# Shaping a nanobody against dynein light chain Tctex-type 1

The target is Tctex-type 1 from land plants, a light chain of the dynein family.

Target sequence: MPPKENEDAMFILDEIKTVIKDSIDEAIGSQQFNHDKVTHWTNGVSESCIKRLAVLNKPFKYVVTTVIMQKNGAGMIMATSCFWDKAADGSNTIRWENKTMYVIVTVFGAAI

The site spans two helices, one rich in charged residues and one offering a hydrophobic patch, plus neighbouring loops.

Starting nanobody: EVQLVESGGGLVQAGGSLRLSCVASGITIRFDLMAWYRQPPGNERDWVATIADDVTLYADSVKGRFTVSRDNAKNTLYLQMNSLEPEDTATYYCWDRDSNIWGQGTLVTVSS

Computed backbone of the complex, before any changes:
Amino acid sequence: MPPKENEDAMFILDEIKTVIKDSIDEAIGSQQFNHDKVTHWTNGVSESCIKRLAVLNKPFKYVVTTVIMQKNGAGMIMATSCFWDKAADGSNTIRWENKTMYVIVTVFGAAI
Amino acid sequence: EVQLVESGGGLVQAGGSLRLSCVASGITIRFDLMAWYRQPPGNERDWVATIADDVTLYADSVKGRFTVSRDNAKNTLYLQMNSLEPEDTATYYCWDRDSNIWGQGTLVTVSS
Repeated sequence: MPPKENEDAMFILDEIKTVIKDSIDEAIGSQQFNHDKVTHWTNGVSESCIKRLAVLNKPFKYVVTTVIMQKNGAGMIMATSCFWDKAADGSNTIRWENKTMYVIVTVFGAAI
Repeated sequence: EVQLVESGGGLVQAGGSLRLSCVASGITIRFDLMAWYRQPPGNERDWVATIADDVTLYADSVKGRFTVSRDNAKNTLYLQMNSLEPEDTATYYCWDRDSNIWGQGTLVTVSS
């Protein structure tokens, strides 16, 4: 008898982390900050996340936010707040970076 | 009767390869969200890989070394494990998330 999994564990944080990382790699790869490309990249990461999430956790509504910030010495503080069912709903934020930029992606999942 | 049966585990030297199989009976897994988990001796069960439709996801510790796949004609899920390390020693379980059915597990021991 394998160890019992949480029967309500529909939003698995490690899978979401991997979705985000793979989406960033697909859309941006090893490229460095580029003013002409950032809007395309932001949309690409968000769309890639949504496509993967739609396949993996069908009983959820998802919201994905993507922020790309050039590294220039400025500070940034980001916060989220949700009024929802904490037992069923969840979120995960991944901060990715290379030499010239941060890419910050948050996935929110609301169970339906 | 519905069940998942893992096989293919065994003793292997570090650097070696194994292919695990998970044969389903009583259900068709073709369109299901399927996952591999592993439980190292004395530890909690850890996520390894997920396959849903044509989307595959991997834990960081196995990415690039492990490949999840399925053969719909044989109603079988596979985990190809290459470049095995002693840290991969665990009992490996397949899980059909859509039906919430777990296999009994197959032991993999990687010796140095």

All structures and binding outcomes here are computed; none comes from an experiment. Numbering is sequential along each chain, and residues belong to the nanobody unless marked as the target's. Each design is compared with the parent sequence, the best so far, which changes only where stated.

## CDR3 and the end of CDR2

What does histidine do in place of Arg97, which forms a salt bridge with target Glu15 and a hydrogen bond with target Asn57?

Prediction: The design is a far poorer predicted binder, with no reliable pose. Histidine, shorter and mostly uncharged, probably cannot reproduce arginine's interactions.

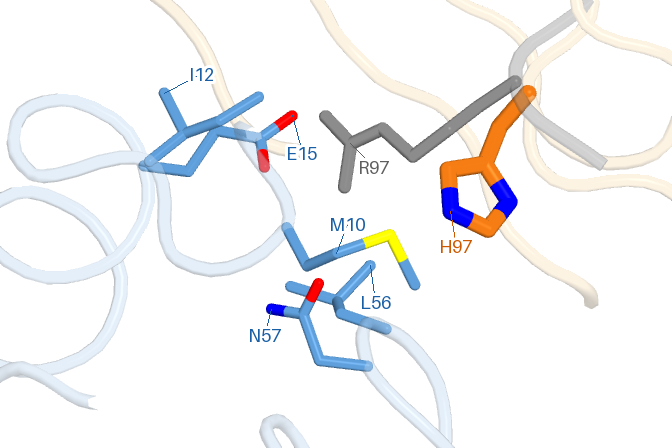
Histidine (orange) in place of Arg97 (gray), overlaid on the parent's pose near target Glu15 and Asn57 (blue). These views use one predicted model apiece and draw its polar contacts as dashes; only those that persist from model to model count as bonds in the text.

What about asparagine in place of Tyr58, whose backbone hydrogen-bonds to target Thr18, with leucine in place of Trp95, which grazes target Ile12?

Prediction: This is a much poorer predicted binder, and its placement is uncertain. Losing either aromatic side chain could be responsible.

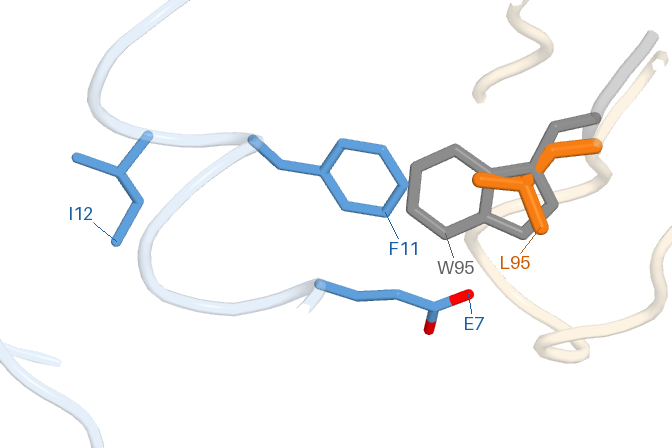
Leucine in place of Trp95, near target Glu7, Phe11 and Ile12.

And aspartate alone in place of Tyr58, beside target Thr18?

Prediction: A far poorer predicted binder results, without a dependable pose. The backbone bond needs no particular side chain, so lost bulk or added negative charge may be the cause.

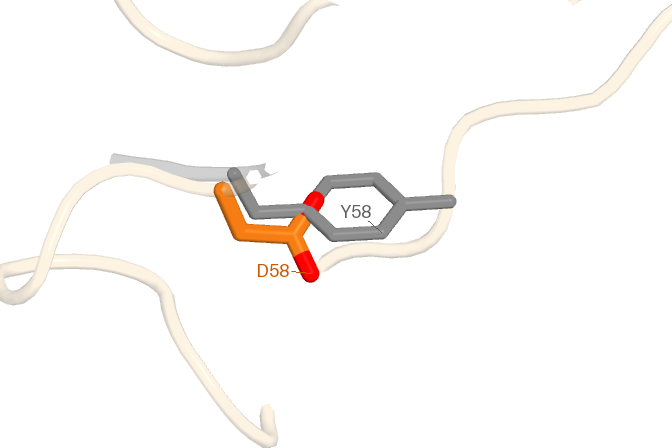
Aspartate in place of Tyr58, with no target residue close enough to draw.

## The hydrophobic patch and CDR3

How does leucine fare in place of Val55, which rests against the target's own Val55, with arginine in place of Asn100, which makes no lasting contact?

Prediction: The pair gives a better predicted binder and becomes the parent sequence. Leu55 reaches target Arg52, Val55 and Leu56, while Arg100 brushes target Asp8 and Met10. Wider hydrophobic coverage may help, though neither replacement is tested alone.

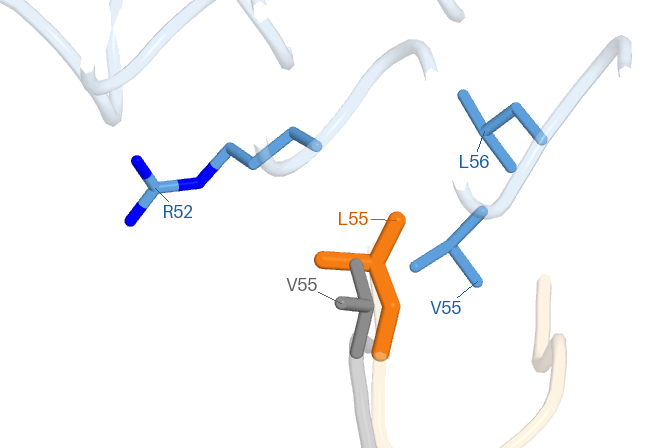
Leucine in place of Val55, near target Arg52, Val55 and Leu56.

What follows from proline in place of Leu55, on that patch, and glutamate in place of Arg100, by target Asp8 and Met10?

Prediction: It is a much poorer predicted binder that cannot be placed with confidence. Proline may distort CDR2, or target Asp8 may repel glutamate.

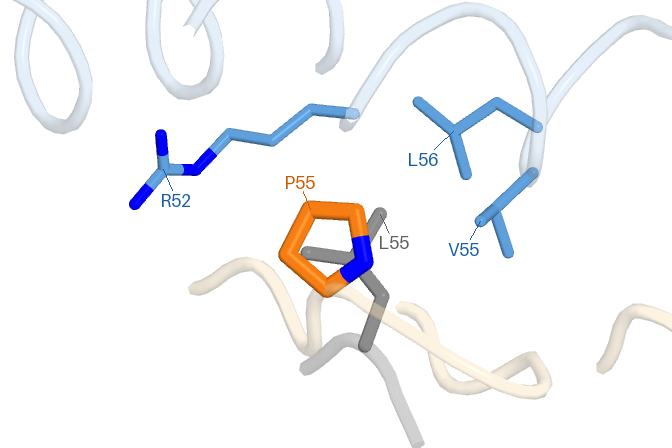
Proline in place of Leu55, overlaid on the parent's pose near target Arg52, Val55 and Leu56.

What happens with arginine in place of Leu57, which nestles against target Thr18, Val19 and Leu56?

Prediction: The result is a far poorer predicted binder with no trustworthy pose. This largely nonpolar spot between the helices probably accommodates a charge badly.

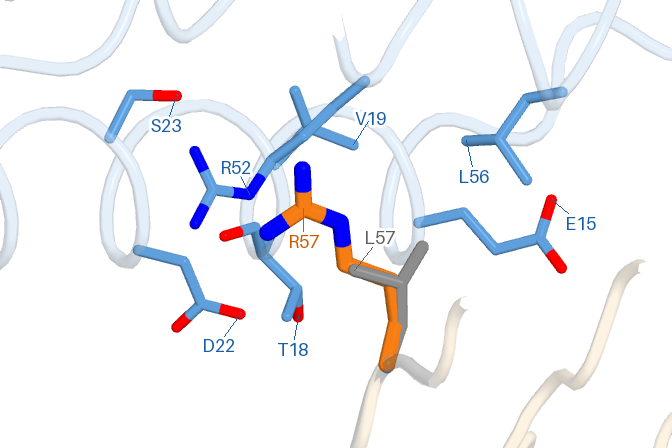
Arginine in place of Leu57, overlaid on the parent's pose near target Thr18, Val19 and Leu56.

What about isoleucine in place of Trp95 and leucine in place of Arg97, residues that here only skim target Ile12 and Leu56, respectively?

Prediction: This design is a much poorer predicted binder, its position unresolved. Such light contacts do not explain the drop.

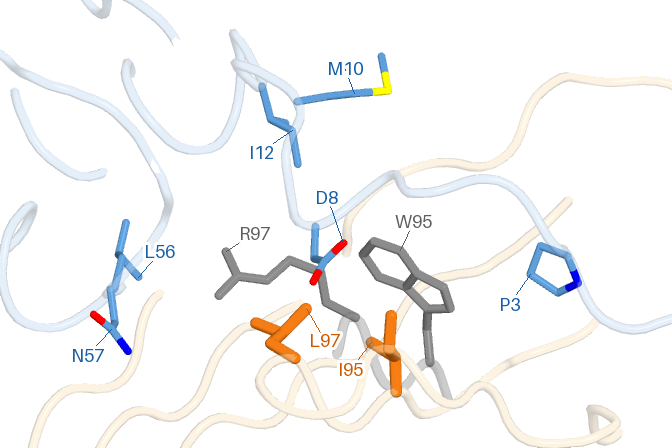
Isoleucine in place of Trp95 and leucine in place of Arg97, near target Met10, Ile12 and Leu56.

## CDR1 and its neighbours

How does lysine fare in place of Leu33, which touches target Leu56, with isoleucine in place of Tyr58, backbone-bonded to target Thr18?

Prediction: Together they make a better predicted binder, and both are kept. Lys33 still meets target Leu56, while Ile58 only grazes target Thr18. Asp53 gains contact with target Val55, and Leu57 with target Glu15, suggesting that CDR2 sits more snugly through either replacement or both.

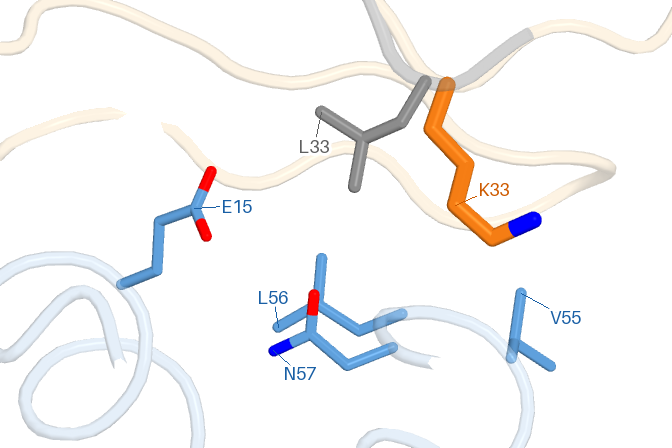
Lysine in place of Leu33, near target Glu15 and Leu56.

What does glycine do in place of Lys33, which lies against target Leu56?

Prediction: This is a better predicted binder and the new parent sequence. Gly33 makes no steady contact, but Ala52 now meets target Val55 and Leu56, and Trp47 reaches target Ile12. Arg97 loses its bonds to target Glu15 and Asn57, and Thr50 its packing against target Glu15. Removing the side chain may let neighbouring nonpolar surfaces close together.

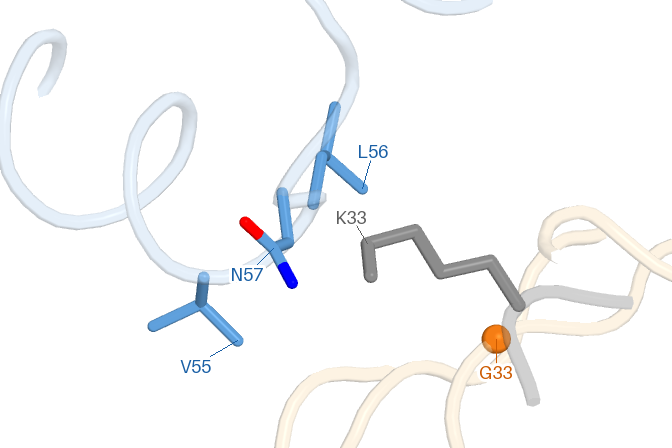
Glycine in place of Lys33, near target Val55, Leu56 and Asn57.

## CDR2 across the helices

What about isoleucine in place of Leu57, which now touches target Glu15, Thr18, Val19 and Leu56?

Prediction: The isomer is a far poorer predicted binder. Ile57 keeps only target Glu15 and Leu56, and Asp60 loses its salt bridge to target Lys17. Branching nearer the backbone probably spoils the fit.

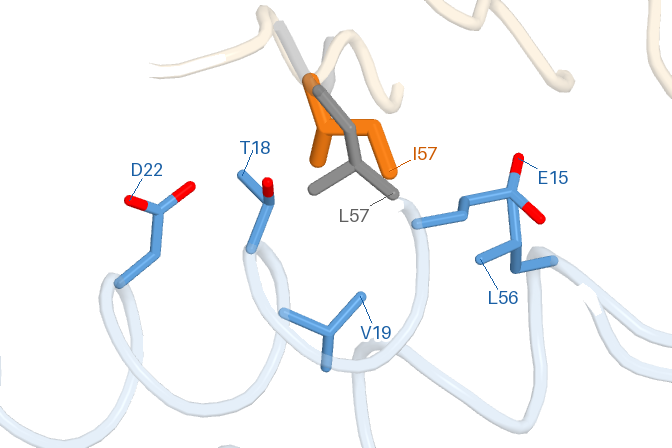
Isoleucine in place of Leu57, near target Glu15, Thr18, Val19 and Leu56.

What comes of arginine in place of Thr50, hydrogen-bonded to target Glu15, with tyrosine in place of Asp53, which touches target Val55?

Prediction: A much poorer predicted binder emerges, lacking a reliable pose. Either larger side chain could crowd the interface.

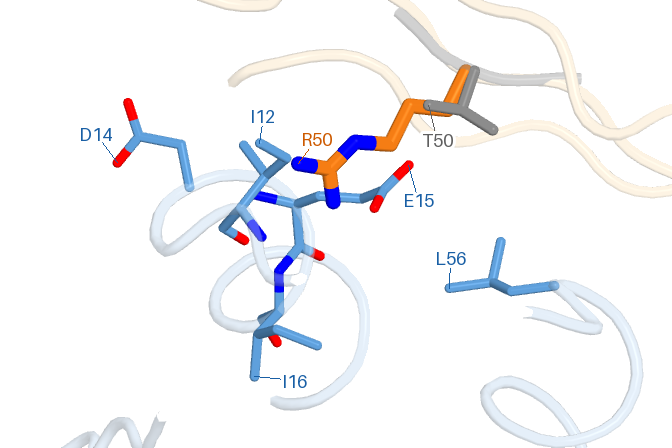
Arginine in place of Thr50, overlaid on the parent's pose near target Asp14 and Glu15.

And phenylalanine in place of Leu55, which covers target Arg52, Val55 and Leu56?

Prediction: It is a far poorer predicted binder. Phe55 keeps those partners, and Arg45 and Arg97 regain target Pro3 and Glu15, respectively. However, Ala52 leaves the patch and Leu57 loses target Leu56, so the ring may prop its neighbours away.

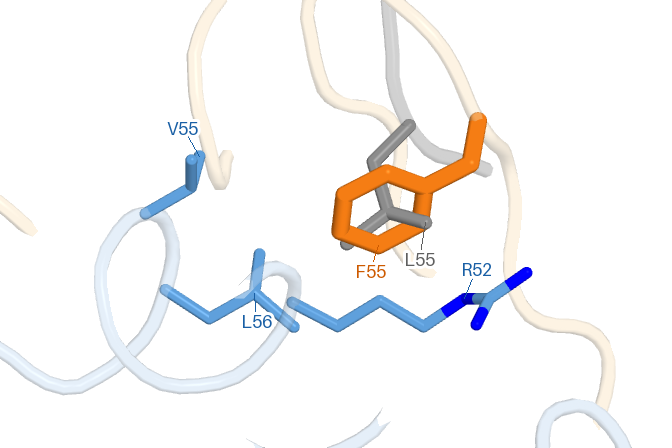
Phenylalanine in place of Leu55, near target Arg52, Val55 and Leu56.

In this parent sequence, how does arginine fare in place of Leu57, set among target Glu15, Thr18, Val19 and Leu56?

Prediction: Again it gives a much poorer predicted binder. The nanobody docks differently, with Arg57 touching target Val55 and Leu56 and hydrogen-bonding to their backbone. Arginine apparently does not suit leucine's niche.

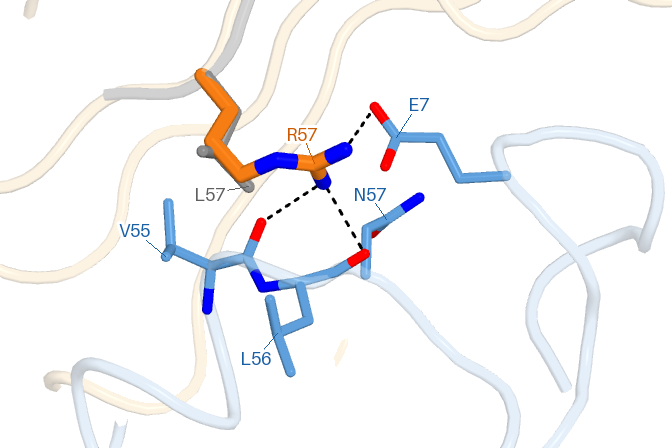
Arginine in place of Leu57, with the parent overlaid on the new pose near target Val55 and Leu56.

## CDR2, CDR3 and the target's loops

What about methionine in place of Leu55, on the hydrophobic patch, with lysine in place of Arg97, which now hydrogen-bonds to target Leu56's backbone and touches target Asn57 and Lys58?

Prediction: This is a comparable predicted binder, and the parent sequence stays. Met55 keeps leucine's partners. Lys97 touches the same target stretch, bonding instead to target Asn57's backbone, while Leu57 loses target Leu56. Similar chemistry at both positions probably preserves the fit.

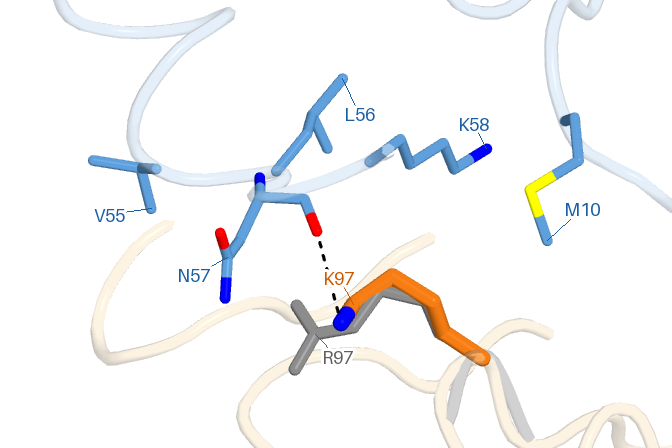
Lysine in place of Arg97, near target Leu56, Asn57 and Lys58.

What does tyrosine do in place of both Ala52, against target Val55 and Leu56, and Arg100, against target Met10?

Prediction: The design is a far poorer predicted binder of uncertain placement. A ring may not fit alanine's space, though losing Arg100 could also matter.

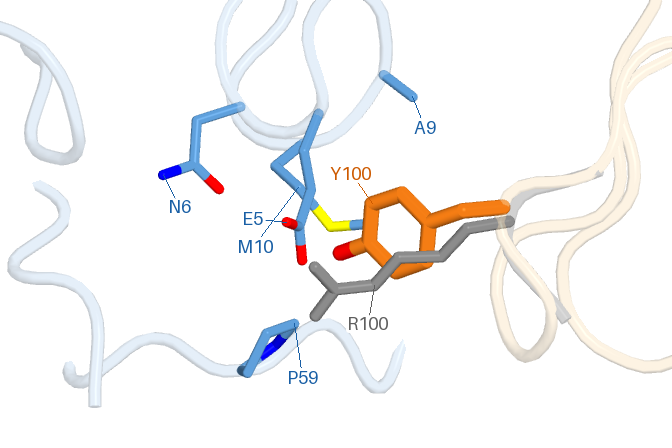
Tyrosine in place of Arg100, overlaid on the parent's pose near target Ala9 and Met10.

How about glutamate in place of Leu55, on the patch, with tyrosine in place of Arg97, along target Leu56 to Lys58?

Prediction: These yield a much poorer predicted binder with no dependable pose. Charge on a nonpolar surface, or a rigid ring replacing a flexible cation, could explain it.

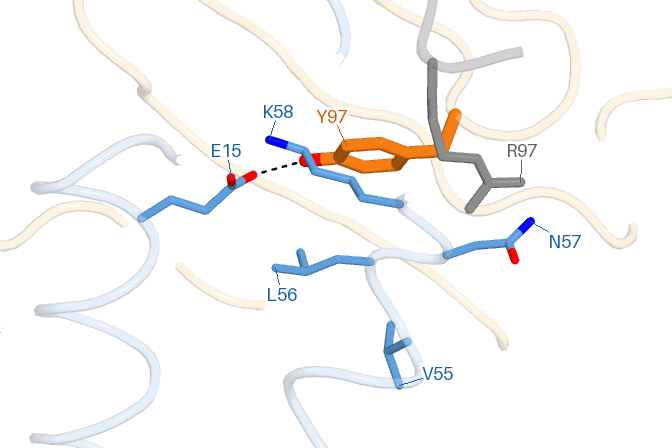
Tyrosine in place of Arg97, near target Leu56, Asn57 and Lys58.

What follows from threonine in place of Ile58, which grazes target Thr18, and leucine in place of Trp95, now against target Ala9, Met10 and Lys58?

Prediction: It is a far poorer predicted binder, in a shifted pose. Thr58 still grazes target Thr18, but Leu95 holds no steady contact. Thr50 and Arg97 gain contacts with target Glu15, while links to target Ile12, Lys17 and Asn57 are lost. Leucine may be too small here, though threonine could contribute.

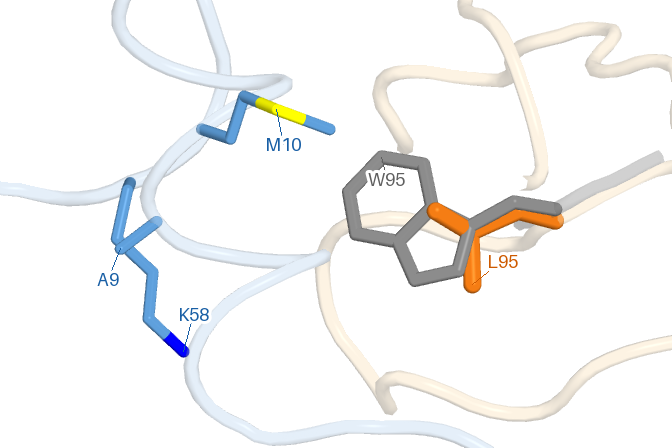
Leucine in place of Trp95, near target Ala9, Met10 and Lys58.

What happens with phenylalanine in place of Leu57, which contacts target Glu15, Thr18, Val19 and Leu56?

Prediction: The ring makes a much poorer predicted binder. Phe57 retains only target Thr18 and Val19. Tyr37 gains target Ala9 and Ile12, but Ala52 and Leu55 lose target Leu56, and Leu55 also loses target Arg52. Extra bulk probably lifts CDR2 from the patch.

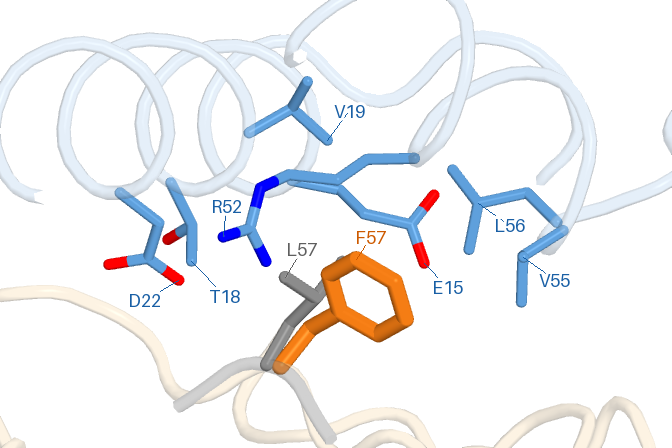
Phenylalanine in place of Leu57, near target Thr18, Val19 and Leu56.

## The whole interface

The best design carries Gly33, Leu55, Ile58 and Arg100. It is a far better predicted binder than the starting nanobody, with a confidently modelled interface.

Final sequence: EVQLVESGGGLVQAGGSLRLSCVASGITIRFDGMAWYRQPPGNERDWVATIADDLTLIADSVKGRFTVSRDNAKNTLYLQMNSLEPEDTATYYCWDRDSRIWGQGTLVTVSS

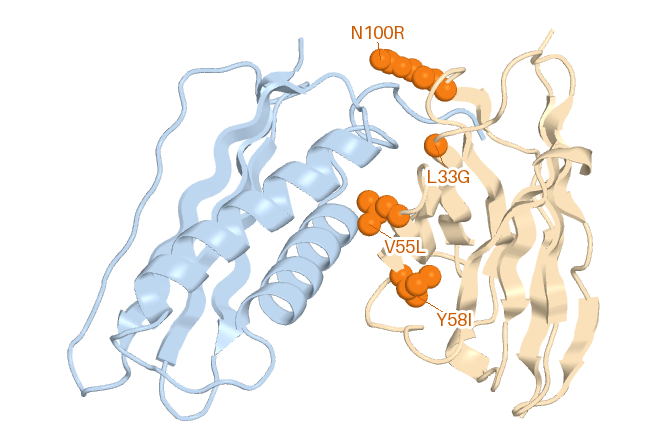
The final complex, with the target pale blue, the nanobody pale orange and side chains that differ from the start as orange spheres.

The predictions favor a closely fitted, nonpolar CDR2: leucine at 57 between the helices, leucine or perhaps methionine at 55, and small Ala52 against target Val55 and Leu56, with glycine at 33 apparently making room. Along the target's charged helix, the modelled interface uses Trp47 for packing, Thr50 for a hydrogen bond, and Asp60 and Lys63 for salt bridges. In CDR3, the predictions favor a long, positive side chain at 97 and, less certainly, tryptophan at 95 and arginine at 100.

They disfavor phenylalanine at 55 or 57, isoleucine or arginine at 57, aspartate at 58 and histidine at 97. Proline or glutamate at 55 and bulky residues at 50, 52 or 53 also look unfavorable, though only paired replacements test them.